The target was a bacteriocin immunity protein from Enterococcaceae.

Target sequence: MLDQRERSAQKIIHDLFNDLEKSKDSSFKDIQDVLMKVYQKLDDPKIEQAPLVNRLVNYISFTAITKKLKFSSMQNEWIMELSTIGRKAGLNGVYRSDYGDKNQF

Starting minibinder sequence: GKKTLKELEKEEKKLKKGRKNSKEIISAIKELLEEAKNDPEDLKENFKFYAFNMYLQPNRIKFMEEELKKVKEEIKKAKEEQ

The predicted pose of the binder on its target:
């Protein structure tokens, strides 16, 4: 039975990337670069999805908040969906992830 | 597994960095919320994002401070054994 409310992390990342691209705002460049890298890594069935998506959400949060970048309501909904997927990594995975380091991707 | 002193010191450094990052996020959100008092569109679009992080980041700091206590004790014990 398909749960129509659950979306794949790749599809959410794709939608977020494309919507940020429409703005042509270079301040989102670093976030877009990381979105693309994670999108490509999720093609590998050997990679555990939840820890990678958790690190992605932490990077987005740190970068956006510290640089005062603003998201639309829809972009924020997509980020929260990714957060739900990433929380499946558990509290230790959520709290210990590296923030702000683009090179972890 | 039994961690070496070098691995423990690396872990300590990571925990301190993470704690600093969480404190930076909290400080920045407080500034963003103060600015948002005069920006209803920002609040409409971003309040959930700000609220989520105002919940998450203090809990992350508590976790990291507890883990730092453990790592610092392990470092002390490892140095005494040398």
């Amino acid at each position: 039975m398909l749960d129509q409310r659950e979306r794949s992390a790749q599809k959410i990342i794709h939608d977020l990337f494309n919507d940020l691209e429409k703005s042509k705002d270079s301040s989102f460049k670093d976030i877009q670069d990381v979105l693309m890298k994670v999108y490509q890594k999720l093609d590998d069935p050997k990679i555990e999805q939840a820890p990678l998506v958790n690190r992605l959400v932490n990077y987005i949060s740190f970068t956006a908040i510290t640089k005062k970048l603003k998201f639309s309501s829809m972009q924020n909904e997509w980020i929260m969906e990714l957060s739900t997927i990433g929380r499946k990594a558990g509290l230790n995975g959520v709290y210990r992830s590296d923030y702000g380091d683009k090179n972890q991707f | 597994g039994k961690k070496t002193l070098k691995e423990l010191e690396k872990e300590e450094k990571k925990l301190k960095k993470g704690r600093k990052n969480s404190k930076e996020i909290i400080s920045a959100i407080k500034e963003l919320l103060e600015e948002a008092k005069n920006d209803p569109e920002d609040l409409k679009e971003n309040f959930k994002f700000y609220a989520f992080n105002m919940y998450l980041q203090p809990n992350r700091i508590k976790f990291m401070e507890e883990e730092l206590k453990k790592v610092k004790e392990e470092i002390k014990k490892a140095k005494e054994e040398q």

All structures and changes in binding described here were computed, not measured.

The first mutant carried F52→Y in binder helix 2, where phenylalanine had rested against target M80. The replacement was predicted to benefit binding. Tyrosine kept that contact and added a hydrogen bond to target S83, which probably explained the gain. This mutant became the template, the best design so far, on which replacements were made until another surpassed it.

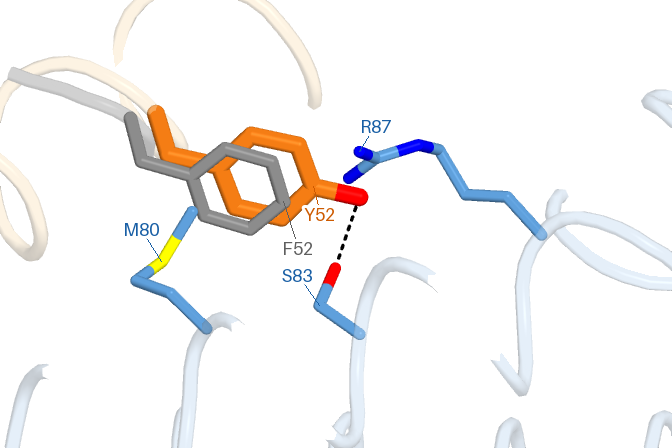
F52→Y, with the old side chain in gray, the new one in orange and target M80, S83 and R87 in blue. Throughout, dashed lines are the polar contacts of just the one model drawn; some don't hold up in repeat predictions, and the text doesn't count them.

In binder helix 1, E11→S replaced a glutamate that formed a salt bridge with target R96. The modelled mutant looked like neither a better nor a worse binder than the template. Serine made no lasting contact, suggesting that the bridge contributed little.

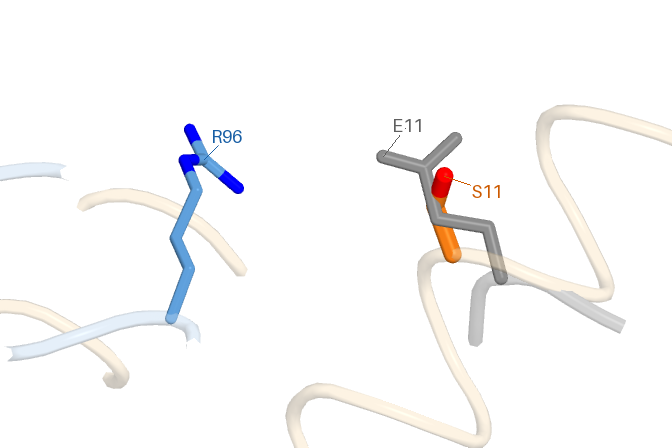
E11→S beside target R96.

The E45→Q mutant altered a helix 2 residue that touched target S72 and S73 and hydrogen-bonded through its backbone to target N76. Its predicted binding was neither stronger nor weaker. Glutamine preserved these contacts, so the charge appeared dispensable.

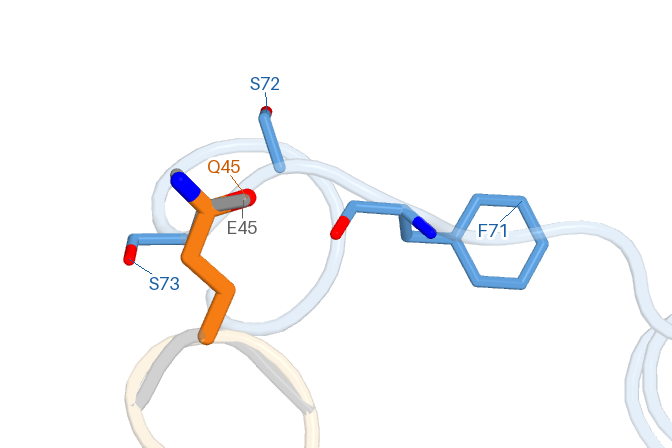
E45→Q with target F71, S72 and S73.

E35→M, in helix 1, replaced a salt-bridge partner of target K68. According to the prediction, the binder held the target no better or worse. Methionine lay against K68, perhaps offsetting the lost charge pair through contact with the lysine's hydrocarbon stem.

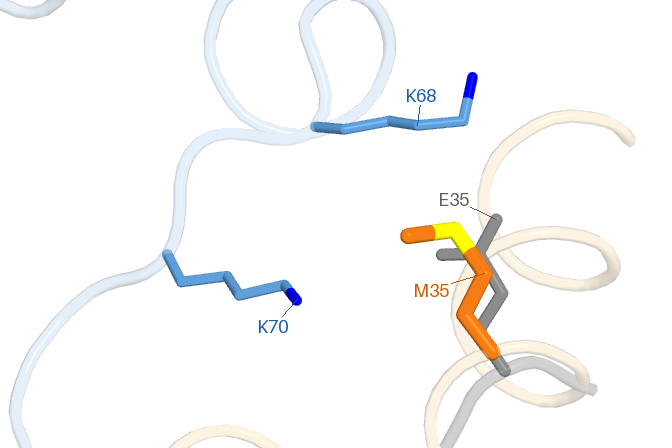
E35→M near target K68 and K70.

A28→T enlarged a helix 1 residue that touched target I65. The computed effect on binding was beneficial, and the replacement joined Y52 in the template. Threonine reached both I65 and K68 of the target, plausibly filling space that alanine had left empty. Nearby, binder E24 gained contact with target T66, while binder L32 lost contact with I65.

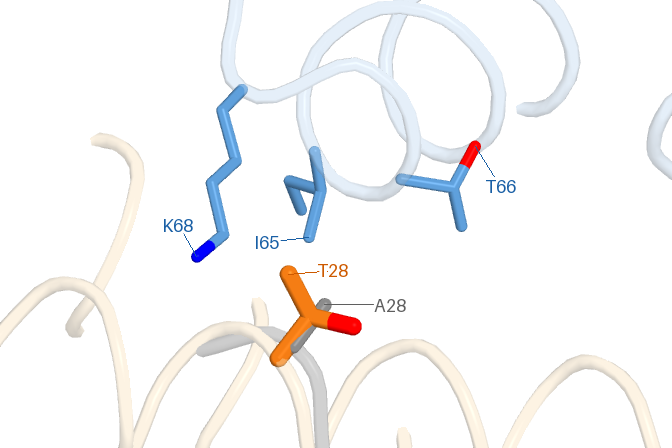
A28→T with target I65, T66 and K68.

In helix 2, E67→F replaced a glutamate that both lay against target R96 and paired with its charge. The mutant looked equivalent to the template in predicted binding. Phenylalanine stayed against R96, and new hydrogen bonds joined binder Y50 to target K70 and binder R60 to the backbone of target V94. These may have balanced the lost bridge and the approach of the positively charged binder K3 to R96.

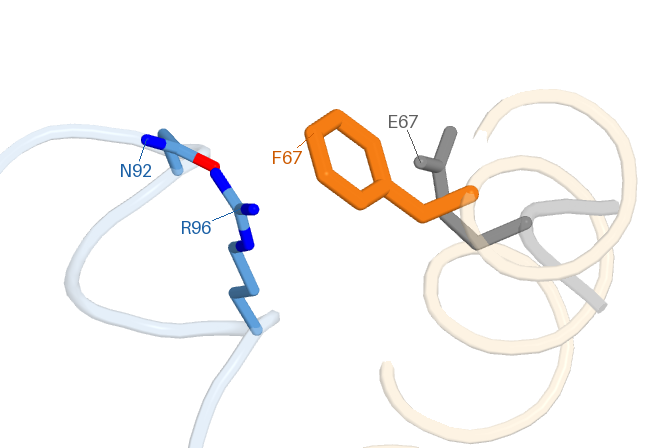
E67→F near target N92 and R96.

The E24→Y mutant changed a helix 1 residue lying against target F62 and T66. It was predicted to bind more weakly than the template. Tyrosine retained both neighbours, but binder T28 lost contact with target K68, while binder Y50 gained a hydrogen bond to target K70. The ring may have been too bulky to leave the adjacent packing intact.

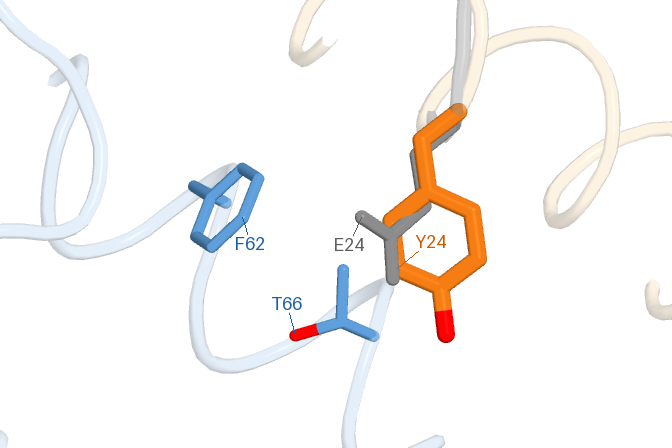
E24→Y with target F62 and T66.

E45→H replaced the glutamate that, in this template, touched target S72 and bonded through its backbone to target N76. The prediction left the binder's hold essentially unchanged. Histidine kept the backbone bond and hydrogen-bonded to target S73. As with glutamine, the tolerance probably reflected a main-chain interaction that needed no particular side chain.

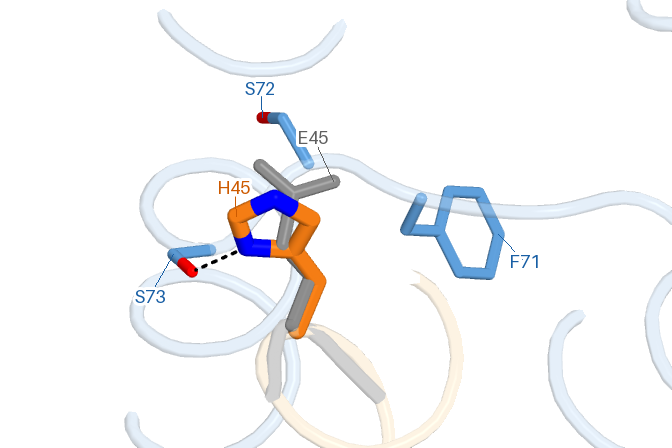
E45→H beside target F71, S72 and S73.

N53→Y placed a ring in helix 2 where asparagine had touched target I65. It was predicted to be detrimental to binding. Tyrosine contacted target S61 as well as I65, but binder F49 and L56 parted from target A64 and Y95, respectively, and binder N21 lost its hydrogen bond to the backbone of target Y99. The added bulk seemed to crowd an already well-filled region.

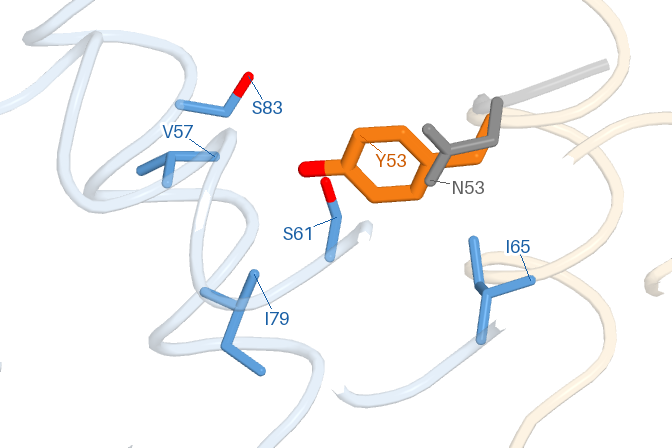
N53→Y among target V57, S61, I65, I79 and S83.

In helix 1, L15→R replaced a leucine that only grazed target R96. The modelled mutant appeared to bind about as well as the template. Arginine brought a like charge near R96, the bridge from binder E11 to R96 disappeared, and binder N21 lost its contacts with target Y99. The contacts did not explain why these changes cost so little.

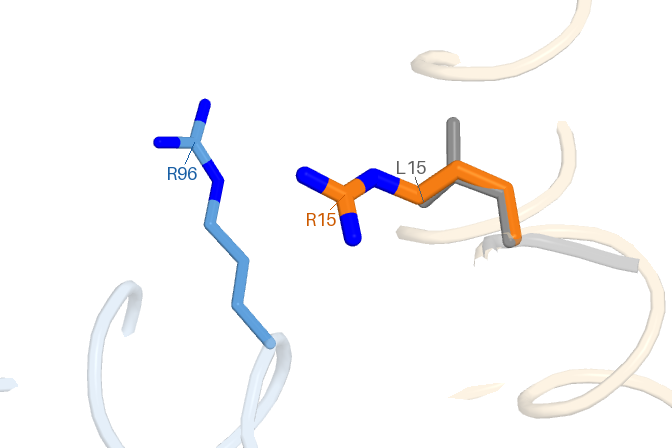
L15→R near target R96.

The L32→Q mutant put a polar amide in helix 1 where leucine had leaned on target K68. It was by far the weaker binder in the prediction. No reliable bound arrangement emerged, so new contacts could not be assigned. Leucine's hydrophobic surface may have been needed against the lysine's stem or to support the binder's own fold.

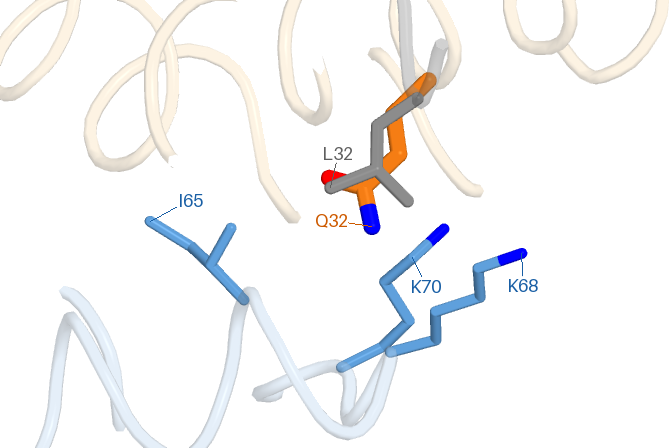
L32→Q with target I65, K68 and K70.

R60→I replaced a helix 2 arginine that hydrogen-bonded to the backbone of target Y95 and S97 and lay against target Y95 and Y99. According to the prediction, the binder held on about as well as before. Isoleucine touched target V94 instead. Elsewhere, binder F49 reached target I79 and binder Y50 bonded to target K70, while binder E11, Y52 and L56 lost interactions. New nonpolar contact may have compensated, although the balance was not evident from the contacts.

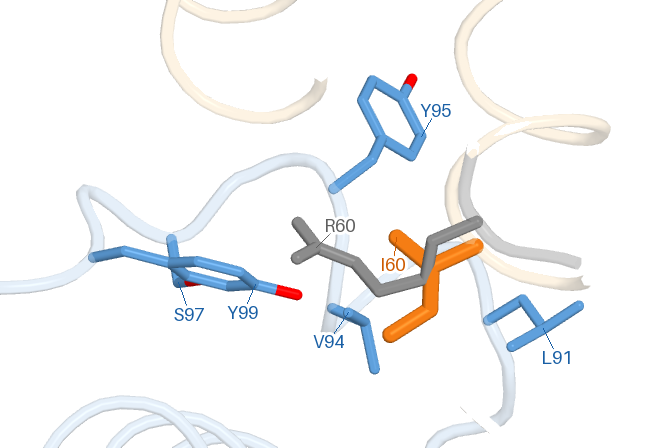
R60→I among target L91, V94, Y95, S97 and Y99.

D42→L replaced a helix 2 aspartate that rested on target K70 and formed a salt bridge with it. The computed effect on binding was neutral. Leucine remained against K70 and binder F49 gained contact with target I79, suggesting that packing could stand in for this charge pair too.

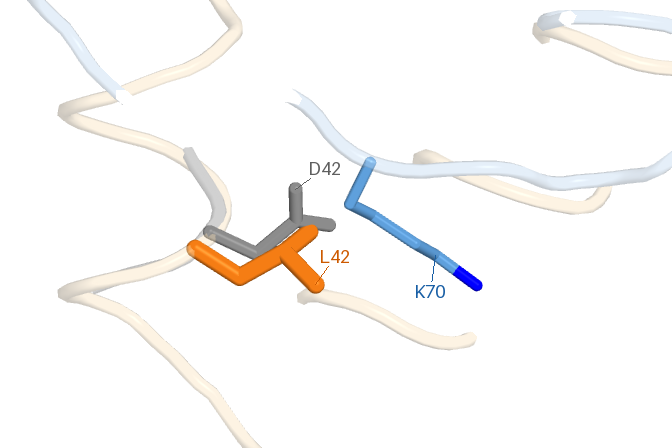
D42→L beside target K70.

In helix 2, N46→Y replaced an amide that hydrogen-bonded to target N76 and the backbone of target F71. The modelled mutant looked like a far worse binder than the template. Tyrosine lay against target K70 and F71 but made neither bond, and binder D42, E45 and E67 lost packing contacts. The ring apparently could not substitute for a well-placed amide.

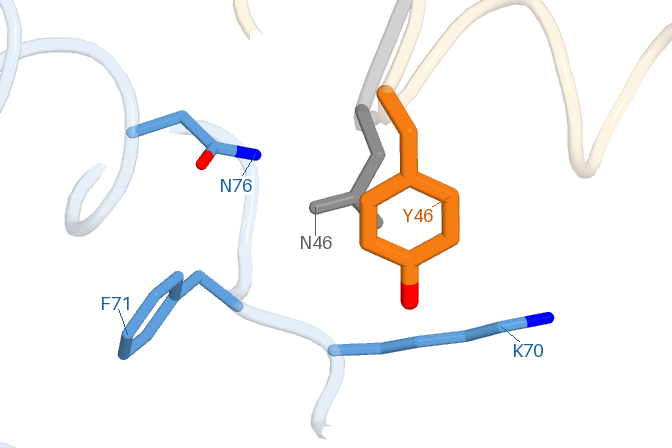
N46→Y with target K70, F71 and N76.

The L56→F mutant enlarged a helix 2 residue that sat against target Y95. It was computed to be a weaker binder than the template. Phenylalanine touched target V94 as well as Y95, but binder N21 lost its bond to the backbone of target Y99, and binder E67 no longer rested on target R96. Accommodating the ring may have shifted the binder enough to loosen contacts elsewhere.

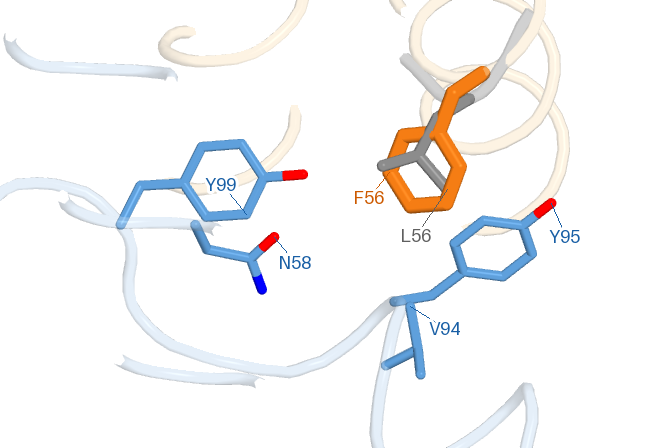
L56→F among target N58, V94, Y95 and Y99.

L15→Y changed the helix 1 leucine at the fringe of target R96. According to the prediction, it made the binder no better or worse at holding the target. Tyrosine hydrogen-bonded to R96, but binder E11 lost its bridge to that residue, and binder N21 and E45 lost some packing. Together with the arginine result, this suggested that position 15 had little influence.

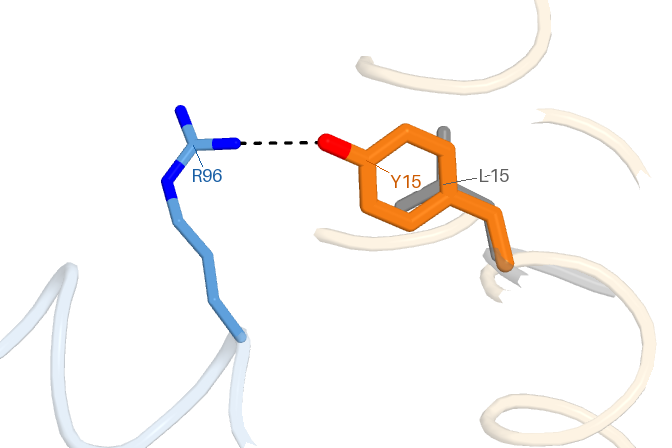
L15→Y beside target R96.

E24→F replaced the helix 1 glutamate adjoining target F62 and T66. Its predicted effect on binding was detrimental. Phenylalanine touched only T66, and binder N21 lost its contacts with target Y99, although binder Y50 bonded to target K70. Since tyrosine had fared similarly, aromatic rings seemed to suit this position less than the flexible, charged glutamate.

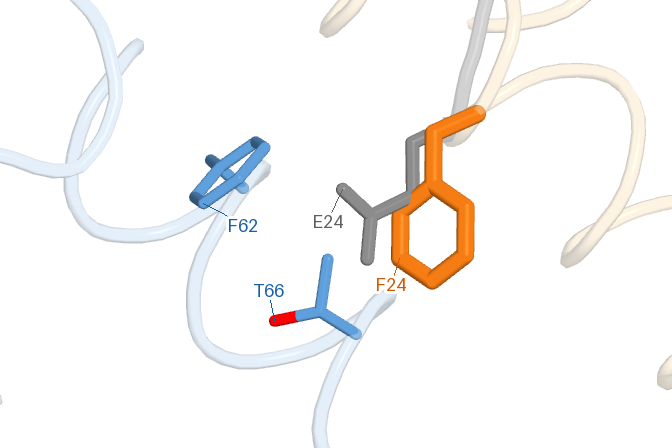
E24→F with target F62 and T66.

N46→Q lengthened by one methylene the helix 2 side chain that bonded to target N76 and the backbone of target F71. The modelled mutant looked like a better binder and became the template. Glutamine kept both bonds and also lay against target K70, while binder F49 reached target I79. Binder D42 and E45 lost some packing, and binder Y52 lost its hydrogen bond to target S83. Unlike tyrosine, the longer amide added contact without giving up the two bonds, which probably accounted for the gain.

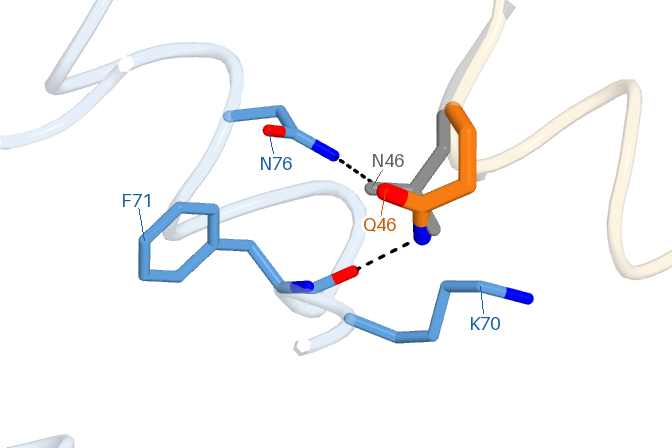
N46→Q with target K70, F71 and N76.

The I25→F mutant altered a helix 1 residue nestled among target F62, I65 and Y99. It was predicted to bind far more weakly than the template. Phenylalanine kept these neighbours and added target S61, but binder E24 parted from target T66, and binder F49 from target A64 and F71. The ring probably overfilled a snug site, a cost apparently not repaid by new contacts from binder D42 and Y52 to target K70 and R87, respectively.

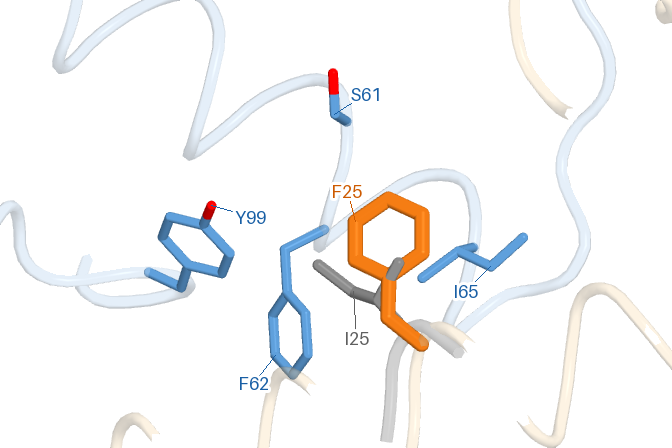
I25→F among target S61, F62, I65 and Y99.

The best design overall carried A28→T/N46→Q/F52→Y. It was predicted to bind far better than the starting minibinder, and its interface was modelled with confidence.

Final minibinder sequence: GKKTLKELEKEEKKLKKGRKNSKEIISTIKELLEEAKNDPEDLKEQFKFYAYNMYLQPNRIKFMEEELKKVKEEIKKAKEEQ

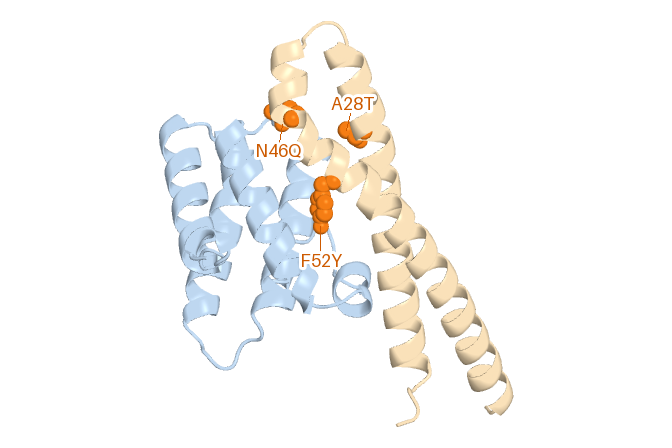
The final complex, with the target in pale blue, the binder in pale orange and the side chains of A28→T/N46→Q/F52→Y as orange spheres.

Taken together, the predictions favoured a closely fitted, mostly nonpolar surface around target F62, I65 and K68, supplied by binder I25, I29, L32 and F49, although I29 and F49 were never varied. Binder L56, R60 and F63 covered a second patch at target Y95. The preferred replacements were modest enlargements: threonine at 28 against target I65 and K68, a longer amide at 46 bonding to target F71 and N76, and tyrosine at 52 beside target M80 and S83. The salt bridges from binder positions 11, 35, 42 and 67 appeared individually dispensable, and positions 15, 45 and 60 tolerated the replacements tried. The predictions argued against aromatic rings at binder positions 24, 53 and 56, and most strongly against a ring at 25 or 46 or a polar amide in place of L32.